# Side-chain edits in a minibinder against pyridoxine/pyridoxamine 5'-phosphate oxidase

The target is pyridoxine/pyridoxamine 5'-phosphate oxidase from Cupriavidus metallidurans, an enzyme of vitamin B6 metabolism. Its binding site spans helices, strands and loops, mixing hydrophobic side chains with charged ones.

Target sequence: MTQLADLRRNYMLSALSETDVAPDPIRQFQSWFDEAMQAKLPEPNAMTLATVGADGQPSARIVLLKGMDADGFTFFTNYESRKGVDLLANPRAALLFHWVQLERQIRVEGIVEKVEDAESDAYYASRPLGSRLGAWASEQSREVAGRDVIEAREADFRNKFGENPPRPPHWGGYRLKPTWIEFWQGRPSRLHDRIAYRQNADGNWQIVRLSP

Starting minibinder, 94 residues: SISEQIRALEAMEEKLNKGLHKLKQLYMRVKGSFADDDEYPPSDLEIAPKLAAQGDPEAGAQQKQVAEIEAKIQTLLAQKKQVEARIAELRAML

Modelled complex:
Amino acid sequence: MTQLADLRRNYMLSALSETDVAPDPIRQFQSWFDEAMQAKLPEPNAMTLATVGADGQPSARIVLLKGMDADGFTFFTNYESRKGVDLLANPRAALLFHWVQLERQIRVEGIVEKVEDAESDAYYASRPLGSRLGAWASEQSREVAGRDVIEAREADFRNKFGENPPRPPHWGGYRLKPTWIEFWQGRPSRLHDRIAYRQNADGNWQIVRLSP
Amino acid sequence: SISEQIRALEAMEEKLNKGLHKLKQLYMRVKGSFADDDEYPPSDLEIAPKLAAQGDPEAGAQQKQVAEIEAKIQTLLAQKKQVEARIAELRAML
């Protein structure tokens, strides 16, 4: 039995109590993220983003968390993708983290806004050249005749911009400001612990336990 | 006094939390920097290791940086665990 396997098992079997959680849900999230890092989960920042467009149709896909602080949860994407079109029409969204190795889920609901251009510029510039050119070449979520078309666009943009492309106007960051966060801990009894933070009108957080 | 020692350790823990916060953000951003499209992270996270194995210098640098950041995170998490254990020990003396 490895130390990593023992550590993961300890977290998987742990209880979650409304009297033990942090009063601030971002602090609580950071604590669980620390545990995910200690347990060496391969993709602790992978999360499902759920959106709803003007037609009321839910849509979901996996994206990568790129920051979390008091202002919210940050990710970067193509603003003109399906999720971008949805968020323009309806800024309400949900996030789901599923850490199966620890029998944990984190469920977040909130309102999404674009981050400042300076933040998007800084992150874009830090990415590999191929990824930066790919952001220009890909019309994400749109139909394309074949991979050859995408490769030709990438070559054209490489010729146009060289090795220093500017950030595309359609690529940048979003920040979800949470209004509700649930921490879910699976239990062997199937009486799972569900502790939620609900944001009050004054901005304070109320901690409640939910039935499993 | 015991209470003063606890407060000093809590201040140390807060400094560790701030450092961990910065390192975790850097980790997420560097590890995901090769993602061709952020909508498919499991396969996108394989891109940088594959490119590094083929000799791509940016991917090689990214893989090295990810390992260094993760090692720093694990070091700070170990220090935080020691601080938390010491706080718990001191609280039991009250």

The binder's first helix lies against target F33, M37 and the stretch from L65 to D69. The following loop reaches target R127, P128 and Q140, while the second and third helices add further contacts.

All structures and binding effects described here are computed, and none has been measured. Each mutant is built on and compared with the reference, the best design so far.

## K31->W

What happens when a lysine late in the first helix becomes tryptophan?

Result: Computed binding goes down, and the starting design remains the reference. K31 hydrogen-bonds to the backbone of target P42. W31 gives this up, rests against target E43 and forms hydrogen bonds with target E43 and K66. The new contacts look reasonable and do not explain the loss.

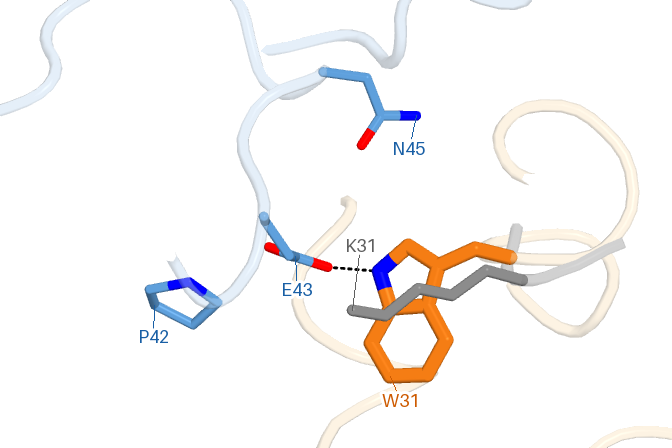
K31->W near target P42, E43 and N45, with the old side chain gray, the new one orange and target residues blue. Only one of the repeated predictions is pictured each time, with dashes for its possible hydrogen bonds; the text follows the consensus of the predictions, so the two can differ.

## D38->L

How does leucine fare in place of this loop aspartate?

Result: The mutant comes out behind in the prediction and is set aside. Either side chain only grazes the target. Elsewhere, binder M28 loses target N45 and binder R29 loses its hydrogen bond to the backbone of target K66, so the cost may be indirect.

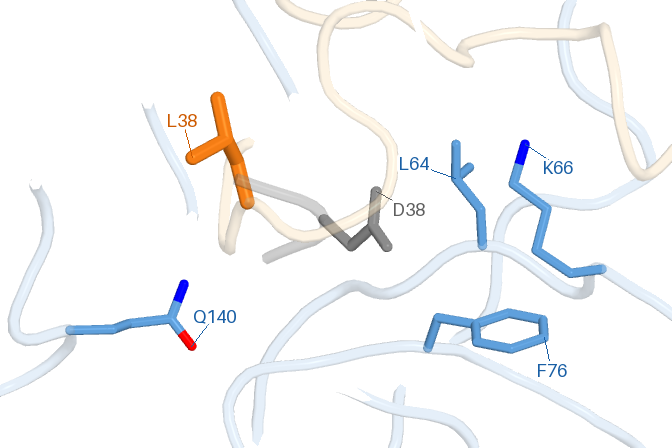
D38->L with target L64, K66, F76 and Q140.

## K31->W and S33->H

What if the tryptophan at 31 comes with a histidine in the loop?

Result: The predicted effect is negative, and neither edit is kept. W31 again trades target P42 for E43. H33 lies against target R127 and P128, but the backbone hydrogen bonds from binder positions 33 and 35 to R127 disappear. Since K31->W is unfavorable alone, the histidine's share is unclear.

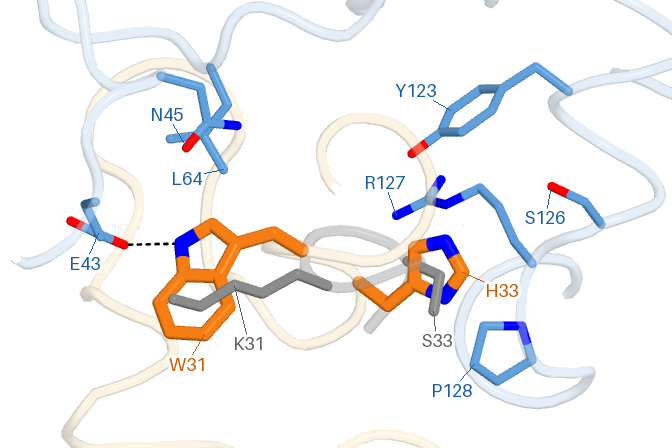
K31->W and S33->H amid target E43, L64, R127 and P128.

## K24->L, D37->H and Q74->L

Where do two leucines and a histidine, all replacing polar residues, take the design?

Result: It is predicted to bind more weakly, so the reference stands. L24 still touches target F33 but loses the lysine's salt bridge to target D34 and hydrogen bonds to target Q30. H37 drops a hydrogen bond to target Q140, and L74 drops one to the backbone of target M37. The binder also shifts on the site, and no single edit can be blamed.

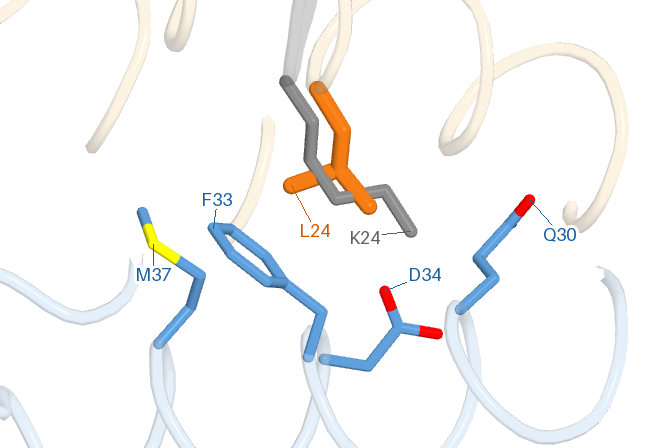
K24->L facing target Q30, F33, D34 and M37.

## H21->M and Y27->W

What do methionine and tryptophan do along the first helix?

Result: Computed binding goes up slightly, and this mutant becomes the reference. M21 replaces a hydrogen bond to target Q30 with packing. W27 keeps the tyrosine's contact with target M37, and its larger ring also reaches target P44 and N45. Broader packing may be the reason, though the two edits are not tested separately.

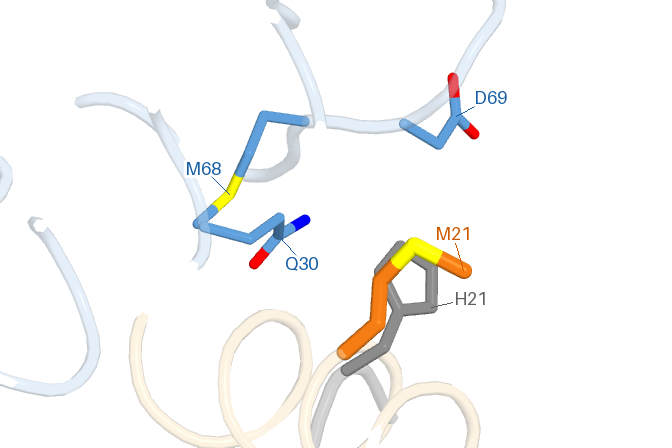
H21->M beside target Q30, M68 and D69.

## D38->Q

Does it matter if the loop aspartate becomes a longer, neutral glutamine?

Result: The prediction is essentially unchanged, and D38 stays. In the current reference, D38 hydrogen-bonds to target T77, N78 and Q140 and pairs with target K83. Glutamine merely brushes target I62. New contacts elsewhere, including a salt bridge from binder D36 to target R127, may compensate.

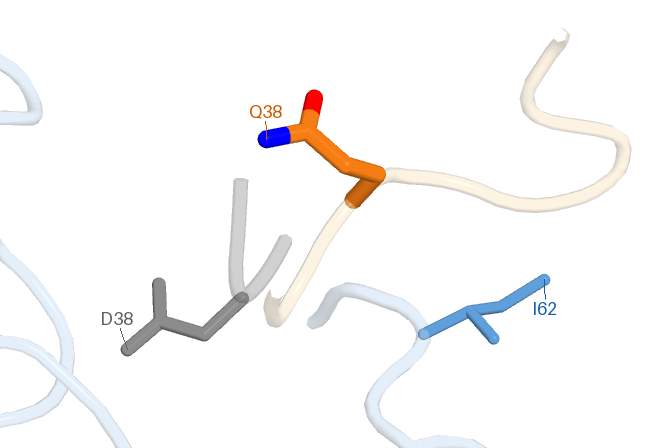
D38->Q near target I62, with the old binder overlaid on the new pose.

## S33->A

What follows from removing this loop serine's hydroxyl?

Result: Computed binding holds steady, and the reference is retained. Binder position 33 hydrogen-bonds to target R127 and S131 through its backbone, which alanine supplies equally well.

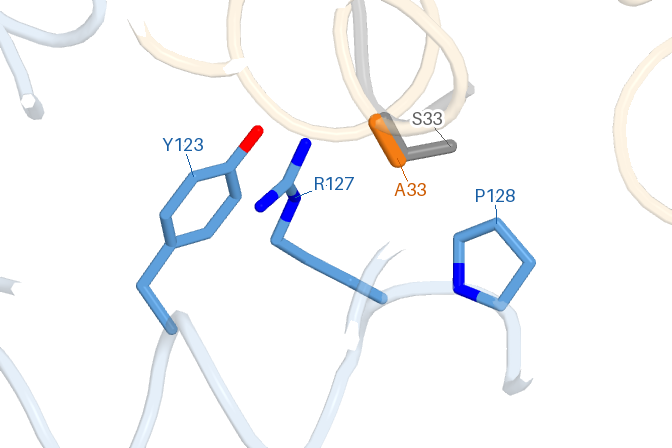
S33->A next to target Y123, R127 and P128.

## I73->L

How does moving a side-chain branch in the third helix play out?

Result: The mutant comes out about level in the prediction and is not adopted. I73 rests on target M37, whereas leucine hardly reaches it, suggesting that this particular contact contributes little.

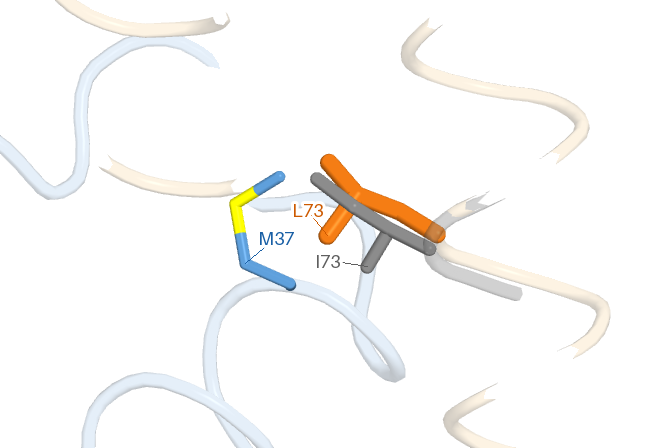
I73->L opposite target M37.

## K24->Y

What happens when the lysine at 24 gives way to tyrosine?

Result: The mutant is predicted to bind more tightly and becomes the reference. Y24 keeps the contacts with target F33 and M68 and adds target M37. It gives up the hydrogen bonds to target Q30 and exchanges the salt bridge to target D34 for a hydrogen bond. Tyrosine plausibly suits this mixed patch, offering a ring to the hydrophobic residues and a hydroxyl to the aspartate.

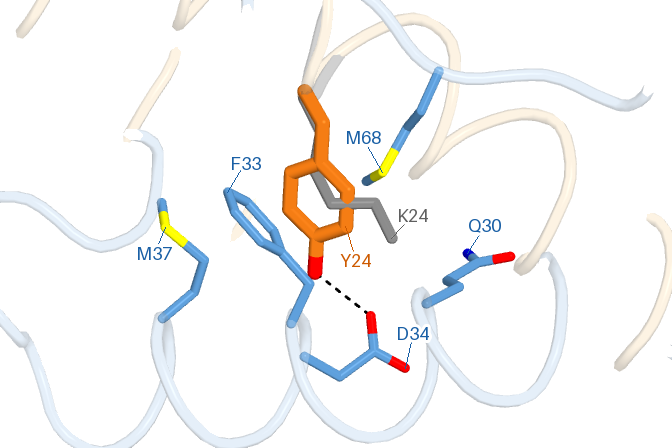
K24->Y among target Q30, F33, D34, M37 and M68.

## K18->D, Q25->N and G32->F

How do a reversed charge, a shorter amide and a new ring add up?

Result: The predicted effect is slightly positive, and all three edits enter the reference. Where K18 has no lasting contact, D18 forms a salt bridge with target R27. N25 stays on target G67 and adds a hydrogen bond to the backbone of target M68. F32 covers target E43, N45 and L64, where glycine has no side chain to offer. Any of these could contribute.

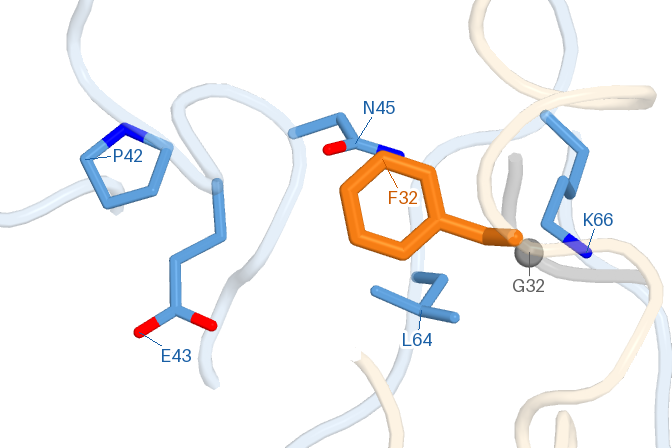
G32->F with target P42, E43, N45, L64 and K66.

## S33->A beside F32

With phenylalanine now next door, what does alanine at 33 do?

Result: Predicted binding is about the same, so S33 remains. Serine touches target P128 and makes a backbone hydrogen bond to target S131, while alanine's backbone bonds to target R127 instead. Again the hydroxyl appears dispensable.

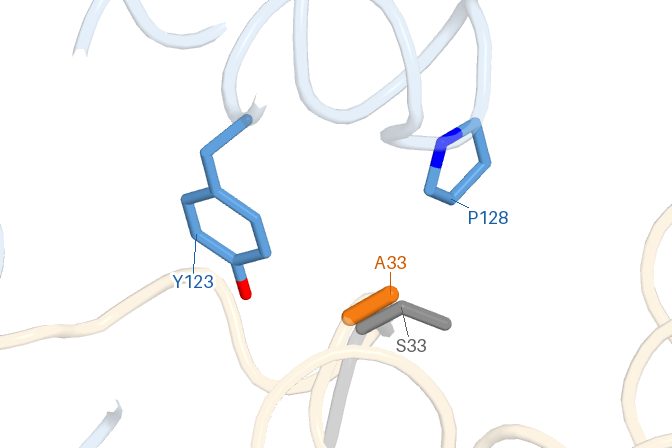
S33->A near target Y123 and P128.

## Q74->D

What is the effect of a negative charge at this third-helix position?

Result: Computed binding hardly moves, and the edit is left out. Q74 only skims target M37 and K40 in this reference, while D74 makes a salt bridge with K40. Surface ion pairs often gain little over contact with water, which may apply here.

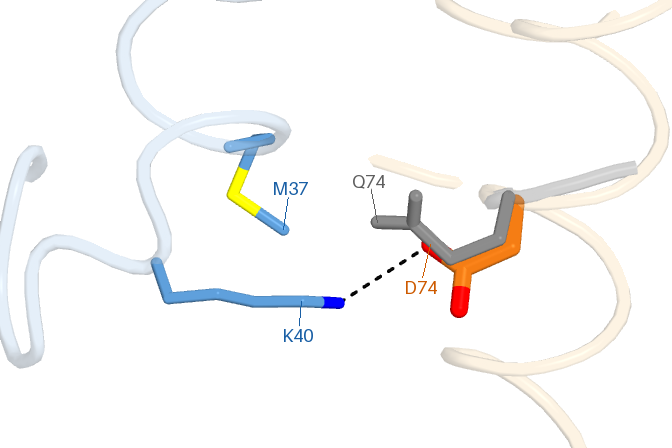
Q74->D beside target M37 and K40.

## Y24->N, D36->Q and E58->L

How does the design respond to two amides and a leucine?

Result: It comes out behind in the prediction, leaving the reference in place. N24 still hydrogen-bonds to target D34 but no longer reaches target M37. L58 loses the glutamate's contacts with target P128 and L129, while binder position 36 stays marginal. Loss of the ring is a plausible cause, but it is not isolated.

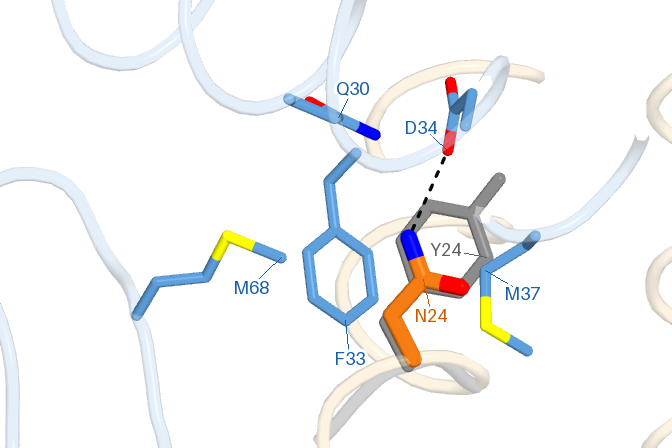
Y24->N facing target F33, D34, M37 and M68.

## D38->S, Y40->F and E58->W

What comes of trimming two loop side chains while enlarging one in the third helix?

Result: The predicted effect is roughly neutral, and none is carried forward. S38 loses the aspartate's hydrogen bonds, and F40 lacks the tyrosine's contacts with target E43, A46, I62 and L64. W58 settles against target R127 and P128, and binder D37 finds target Q140 and W171. Gains may offset losses, but the contacts alone cannot establish that.

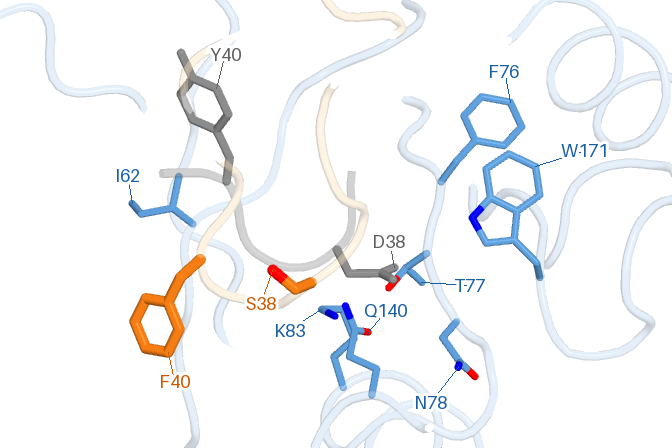
D38->S and Y40->F with target I62, T77, N78, K83 and Q140.

## N17->Q, Y24->I and D36->H

What about isoleucine at 24, together with glutamine at 17 and histidine at 36?

Result: Computed binding goes down slightly, and the reference is unchanged. I24 retains target F33, M37 and M68 but cannot offer a side-chain hydrogen bond to target D34. Q17 loses packing against target R27 and Q30, while H36 gains a hydrogen bond to target Q140. The outcome fits a role for the tyrosine hydroxyl without proving it.

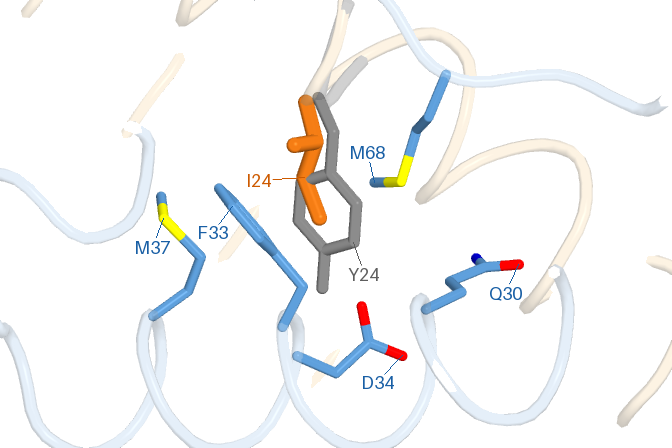
Y24->I among target F33, D34, M37 and M68.

## The overall best design

The best design carries K18->D, H21->M, K24->Y, Q25->N, Y27->W and G32->F. It is predicted to bind far more tightly than the start, and its interface is modelled with confidence.

Final sequence: SISEQIRALEAMEEKLNDGLMKLYNLWMRVKFSFADDDEYPPSDLEIAPKLAAQGDPEAGAQQKQVAEIEAKIQTLLAQKKQVEARIAELRAML

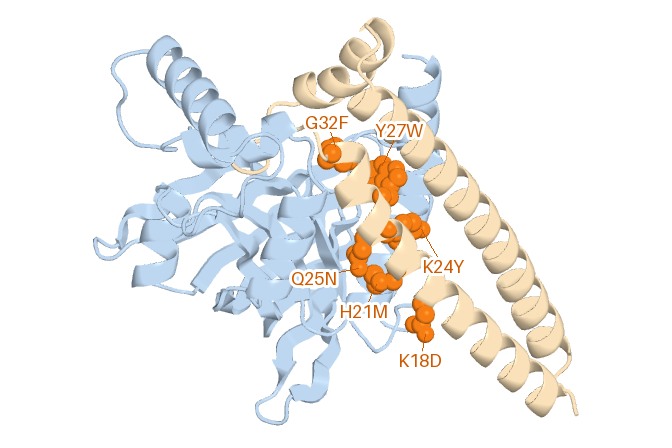
The whole final complex, with the target pale blue, the binder pale orange and side chains that differ from the start as orange spheres.

## What does this target want from a binder?

The predictions favor a first helix that combines broad packing with well-placed polar groups. The clearest case is tyrosine at binder position 24, which spans target F33, M37 and M68 and hydrogen-bonds to target D34. Hydrophobic M21, W27 and F32, acidic D18 and polar N25 also belong to the favored binder, though their support comes from small gains in grouped edits.

Binder M28 and R29 sit against the target region around K66, and binder D37 to Y40 form a largely polar network in the loop. The first two are never varied, and the loop can rearrange at little predicted cost. Alanine at binder position 33, leucine at 73 and aspartate at 74 make little difference.

On the starting design, the predictions disfavor tryptophan at 31 and leucine at 38. Mutants with leucine, asparagine or isoleucine at 24 also fall behind, always alongside other edits, so the best-supported choice there is an aromatic ring with a hydrogen-bonding tip.